The starting design was a helical minibinder of 76 residues, set against a loop-rich face of a Kazal-like domain-containing protein from Euteleosteomorpha.

Target: MPGKPTFFLLLIISCLSNVQGANFKKPACYNYQQPGCPFHFEPVCGSNGVTYTNECVLCDTVRETRKKILIVKHGPC

Starting design: SEAEREAAEERARFERFMAELKQLGSYEEKKRRFREFAAQNLSTMERLAAKLPGSPNGQFLALAALFLPEQLRRIN

Nothing was measured in the laboratory; all structures and effects on binding were computed.

Two target phenylalanines anchored the interface. Binder residues Leu21, Tyr27, Lys30, Phe34 and Ile75 surrounded target Phe39, while binder Phe14, Phe60, Leu63, Ala64 and Phe67 gathered around target Phe41. From the binder's third helix, Glu70 and Arg74 added polar contacts. Each variant was built on the best design so far and compared with it, and all substituted residues belonged to the binder.

The first variant, Glu70Ala, changed a residue that hydrogen-bonded to target Thr53 and rested against target Val57. It was predicted to weaken binding, and no reliable complex emerged. Alanine probably lacked the reach and polarity to engage these partners.

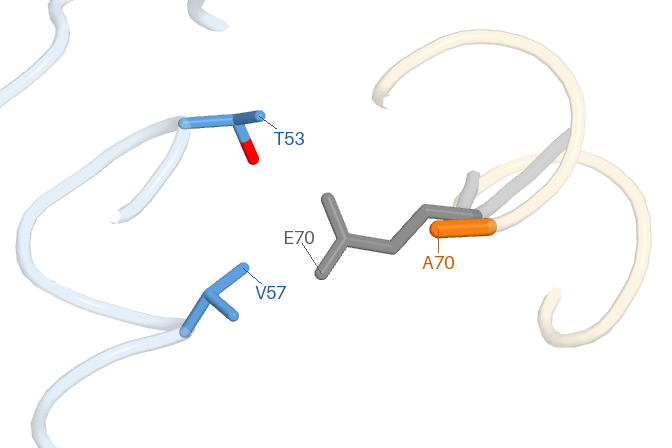
Glu70Ala overlaid on the earlier pose beside target Thr53 and Val57, with the old side chain gray, the new one orange and target residues blue. Throughout, dashed lines are the polar contacts of just the one model drawn; the text follows the consensus of the predictions, so the two can differ.

Tyr27Phe, Phe60His and Glu70Gln altered residues touching, respectively, the target's Phe39, its Phe41, and its Thr53 and Val57. The combination was predicted to be damaging. It could not be placed with confidence; a polar histidine beside target Phe41 was one possible cause, but no substitution was isolated.

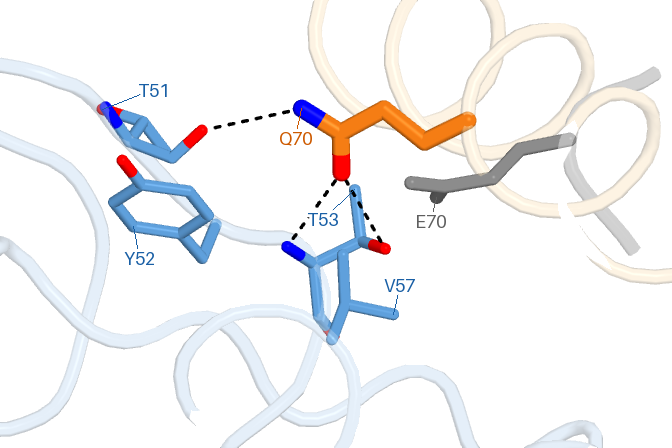
Glu70Gln beside target Thr51, Tyr52, Thr53 and Val57.

Next came Ala64Val, Pro69His and Gln71Met. Ala64 touched target Phe41, Pro69 had no stable partner, and Gln71 only grazed the target around Cys37 and Phe39. This variant was predicted to strengthen binding greatly and was carried forward. Val64 stayed against target Phe41, Met71 settled on target Cys37 and Phe39, and His69 made no lasting contact. Elsewhere, binder Lys31 and Leu66 gained contacts while Met18 and Leu63 lost some. Fuller nonpolar packing around both phenylalanines plausibly explained the gain.

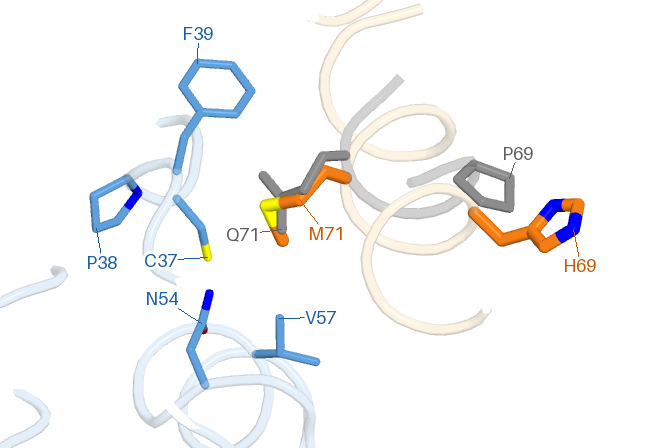
Gln71Met and Pro69His with target Cys37, Pro38, Phe39, Asn54 and Val57.

Leu68His replaced a residue with no persistent target contact. It was predicted to boost binding and was retained. The histidine found no partner either, so the contacts did not explain the improvement.

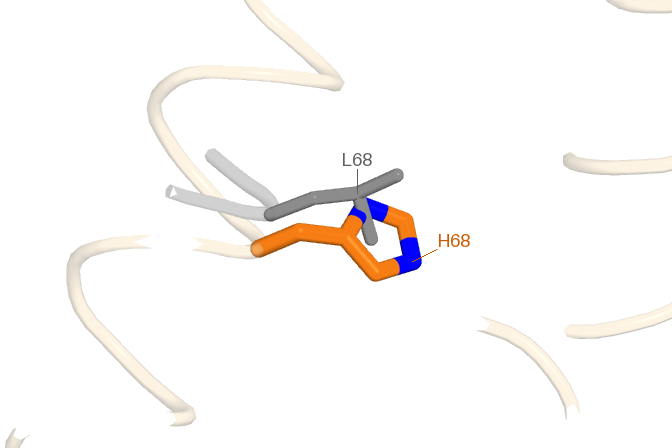
Leu68His, with no target residue near enough to draw.

Phe14Leu, Leu63Asn and Leu66Asn were then combined. Phe14 lay against target Phe41, Leu63 against target Phe41 and Pro76, and Leu66 against target Thr53. Binding was predicted to weaken sharply. Asn63 kept its neighbours, but Leu14 and Asn66 disengaged, suggesting that this surface needed larger or less polar side chains.

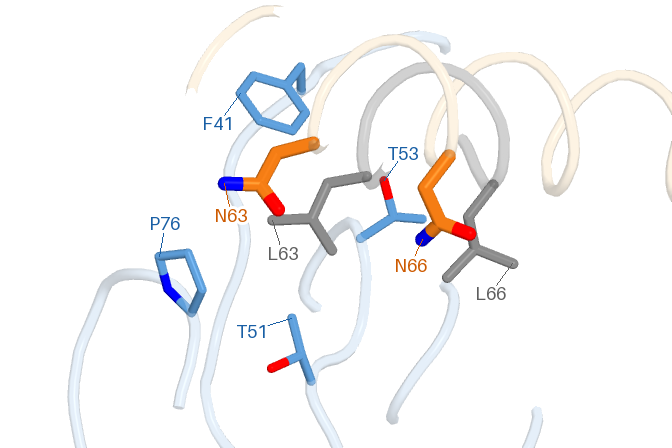
Leu63Asn and Leu66Asn with target Phe41, Thr51, Thr53 and Pro76.

Another variant joined Glu36Gln, outside the interface, with Met71Gln and Arg74Lys. Met71 covered target Cys37 and Phe39, and Arg74 touched target Cys37 and formed a salt bridge with target Asp60. The changes were predicted to diminish binding greatly. Lys74 preserved the salt bridge, while Gln71 still met target Phe39 and hydrogen-bonded to the backbone of target Pro38. Neither touched the cysteine, and the new bond apparently could not repay the lost packing.

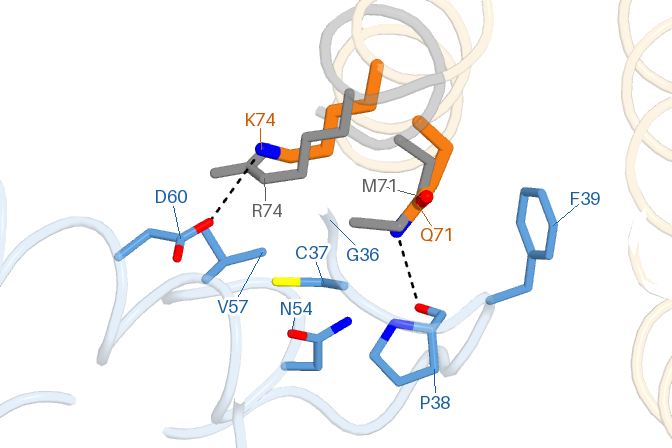
Met71Gln and Arg74Lys near target Cys37, Pro38, Phe39 and Asp60.

Glu10Met and Lys51Glu, at positions without stable contacts, were paired with Glu70Gln; by this stage Glu70 touched only target Val57. The set was predicted to be advantageous and became the best design so far. Gln70 kept that contact and hydrogen-bonded to the target backbone at Thr51 and Thr53 and to the Thr53 side chain, while Met10 and Glu51 remained unengaged. An amide can donate as well as accept hydrogen bonds, which may have suited this site. However, Glu70Gln had also appeared in an unfavourable combination, so any benefit was either dependent on context or outweighed there.

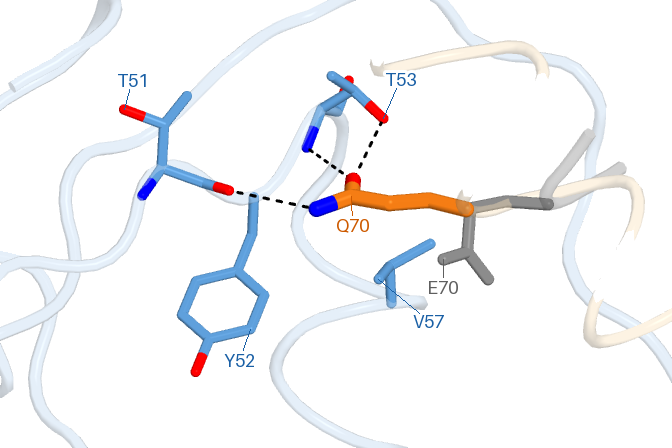
Glu70Gln with target Thr51, Tyr52, Thr53 and Val57.

Phe34Ile, Phe67His and Arg73Tyr followed. Phe34 contacted target Phe39, Phe67 spanned target Phe39, His40, Phe41 and Thr53, and Arg73 formed a salt bridge with target Glu64. The variant was predicted to be severely damaging. Ile34 kept its partner and His67 gained hydrogen bonds to target Thr53 and the Phe39 backbone, but His67 missed target His40 and Tyr73 only brushed target Glu64. Reduced hydrophobic bulk and the missing charge pair could both have contributed.

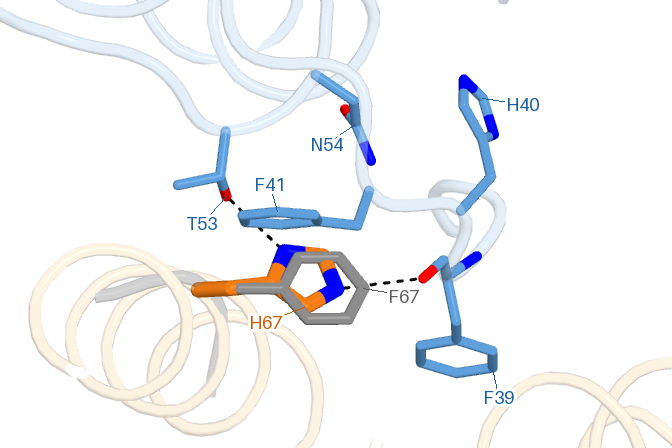
Phe67His among target Phe39, His40, Phe41, Thr53 and Asn54.

Phe14Val, Leu63Glu and Phe67Val each changed a residue bordering target Phe41. Together they were predicted to weaken binding markedly, leaving no dependable pose. Removing two rings and introducing a charge probably dismantled the nonpolar pocket.

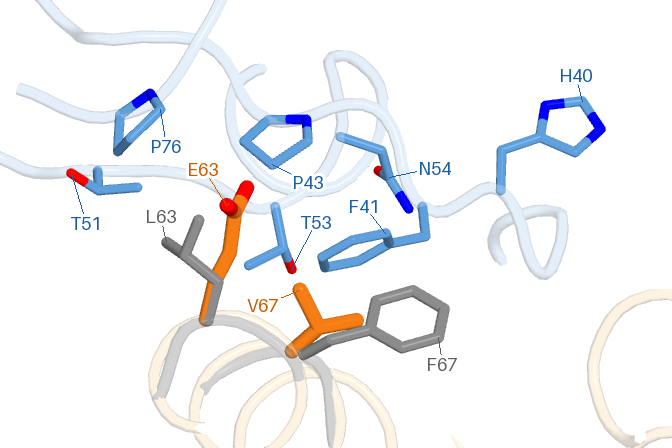
Leu63Glu and Phe67Val overlaid on the earlier pose near target His40, Phe41, Thr53 and Pro76.

Leu63His alone replaced the leucine adjoining target Phe41 and Pro76. It was predicted to diminish binding substantially. Although the resulting placement was uncertain, a flat, polar ring seemed a poor substitute for an aliphatic chain between these nonpolar neighbours.

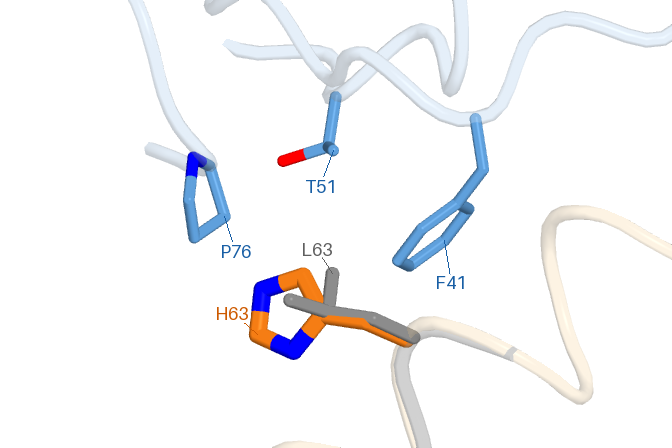
Leu63His overlaid on the earlier pose with target Phe41, Thr51 and Pro76.

Phe34Arg, Gln70Ser and Arg74Thr involved the ring beside target Phe39, the amide bonded to target Thr51 and Thr53, and the arginine now engaging target Val57, Asp60 and Thr61. They were predicted to be highly damaging, and no convincing complex was obtained. A charge beside the phenylalanine and shorter side chains on the third helix were both plausible liabilities.

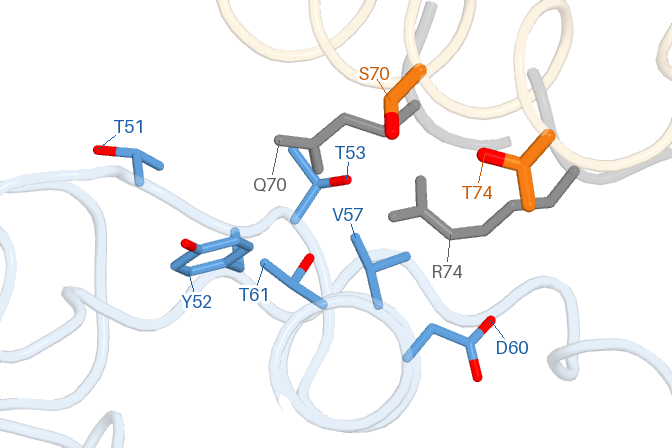
Arg74Thr and Gln70Ser overlaid on the earlier pose near target Thr51, Thr53, Val57, Asp60 and Thr61.

Tyr27His, Leu66Tyr and Phe67Tyr came together. Tyr27 lay along target Gly36, Cys37 and Phe39, Leu66 covered target Thr51 and Thr53, and Phe67 bridged the target phenylalanines. Binding was predicted to diminish steeply. His27 retained only target Phe39, and Tyr66 only target Thr53. Tyr67 bonded to the backbone of target Phe39, but binder Gln70 lost its hydrogen bonds, perhaps displaced by the bulkier tyrosines.

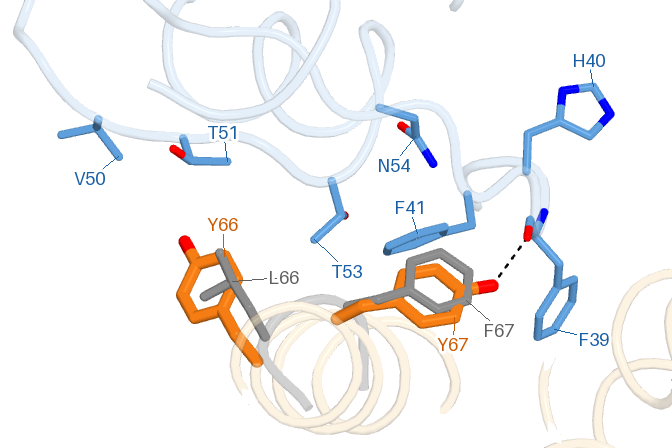
Phe67Tyr and Leu66Tyr near target Phe39, His40, Phe41, Thr51 and Thr53.

Leu63Pro, Phe67Tyr and Gln70Arg replaced two neighbours of target Phe41 and the amide bonded to target Thr51 and Thr53. This was predicted to weaken binding severely. The new contacts could not be assigned reliably, but proline may have distorted the third helix, and arginine may have fitted poorly into the amide's site.

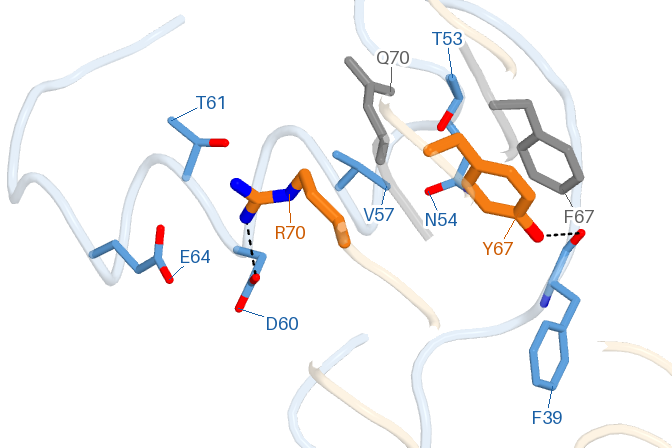
Phe67Tyr and Gln70Arg with target Phe39, Thr53, Val57, Asp60 and Glu64.

Phe67Met exchanged only the ring spanning target Phe39, His40, Phe41 and Thr53. It was predicted to be very damaging and gave no trustworthy pose. Because methionine is also nonpolar, hydrophobicity alone appeared insufficient; the broad, rigid ring probably mattered.

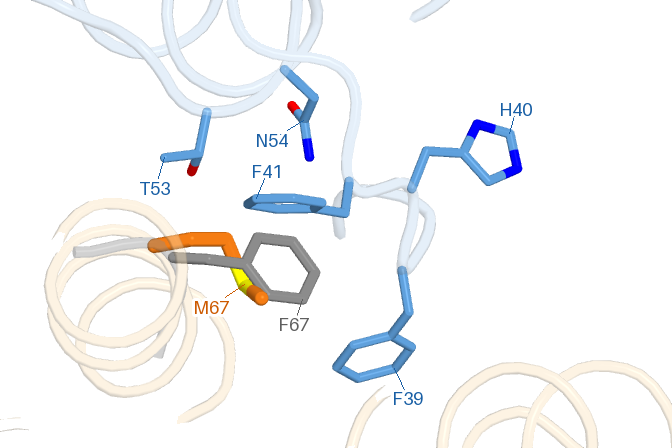
Phe67Met overlaid on the earlier pose among target Phe39, His40, Phe41 and Thr53.

Phe60Tyr added a hydroxyl to a ring touching target Phe41. The substitution was predicted to be tolerated, with little change, and was not adopted. Tyr60 maintained the contact, presumably with room for its hydroxyl.

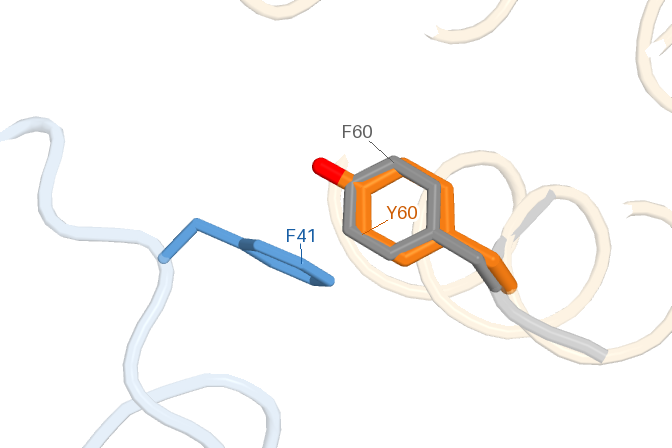
Phe60Tyr beside target Phe41.

Lys30Arg, Val64Leu and Arg74Met altered contacts with, respectively, the target's Phe39, its Phe41, and its Val57, Asp60 and Thr61. They were predicted to leave binding about unchanged, and the best design so far stood. Arg30 and Leu64 kept their partners, while Met74 lay against target Cys37, Val57 and Asp60 without polar bonds. Added packing may have offset the lost salt bridge.

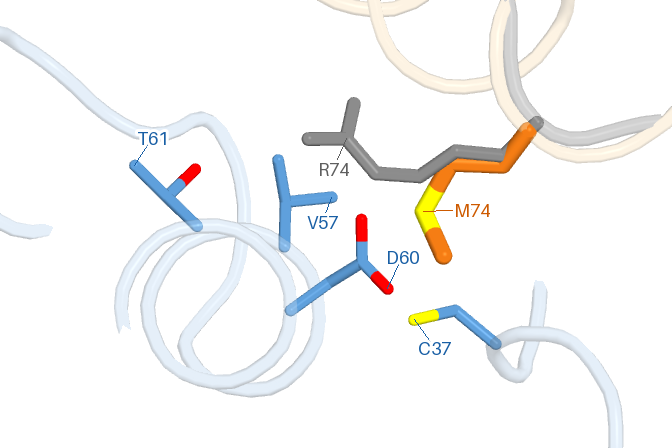
Arg74Met with target Cys37, Val57, Asp60 and Thr61.

Lys30Ile, Phe34Thr and Arg74Ile changed two residues flanking target Phe39 and the arginine paired with target Asp60. The variant was predicted to weaken binding greatly, and its position on the target was unresolved. These shorter, β-branched side chains probably reached their partners less well and may have strained the helices.

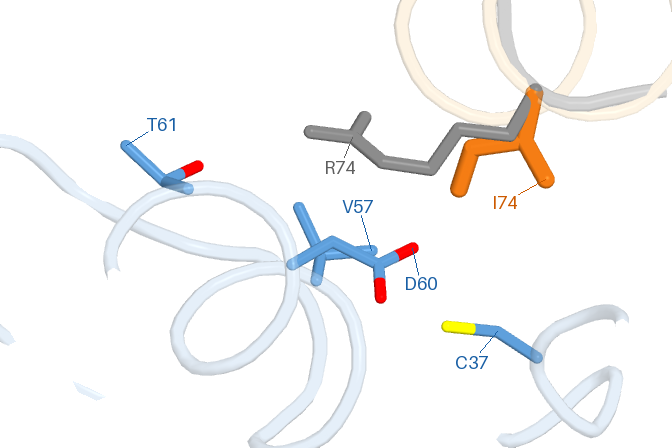
Arg74Ile overlaid on the earlier pose with target Cys37, Val57, Asp60 and Thr61.

The best design overall carried Glu10Met, Lys51Glu, Ala64Val, Leu68His, Pro69His, Glu70Gln and Gln71Met. It had a confidently modelled interface and was predicted to bind far better than the starting design.

Final design: SEAEREAAEMRARFERFMAELKQLGSYEEKKRRFREFAAQNLSTMERLAAELPGSPNGQFLALVALFHHQMLRRIN

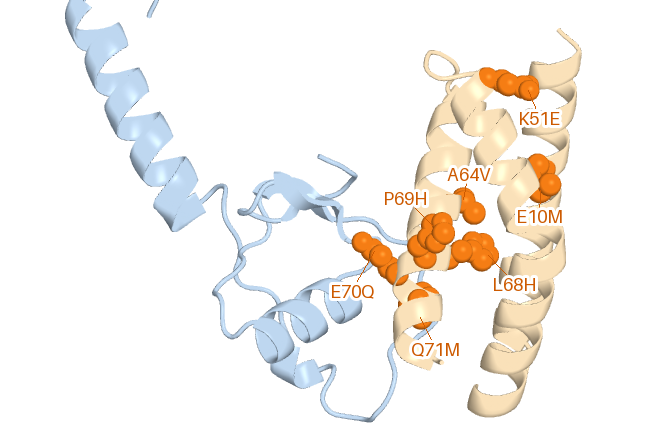
The final complex, with the target pale blue, the binder pale orange and the substituted side chains as orange spheres.

Taken together, the predictions favoured close, largely nonpolar enclosure of target Phe39 and Phe41. The clearest preferences in the binder were phenylalanine at position 67 and leucine at 63. Evidence from combined substitutions supported aromatic rings at 14, 27 and 34, aliphatic residues at 64 and 66, and methionine at 71, while position 60 accepted phenylalanine or tyrosine. Beside this core, the best design used Gln70 to hydrogen-bond to target Thr51 and Thr53, and position 74 suited a long side chain, arginine or methionine, that could lie against target Val57 and Asp60. The predictions generally disfavoured variants that shrank the pocket residues, made them polar or charged, or put proline at binder position 63, and new hydrogen bonds did not rescue those that gave up packing.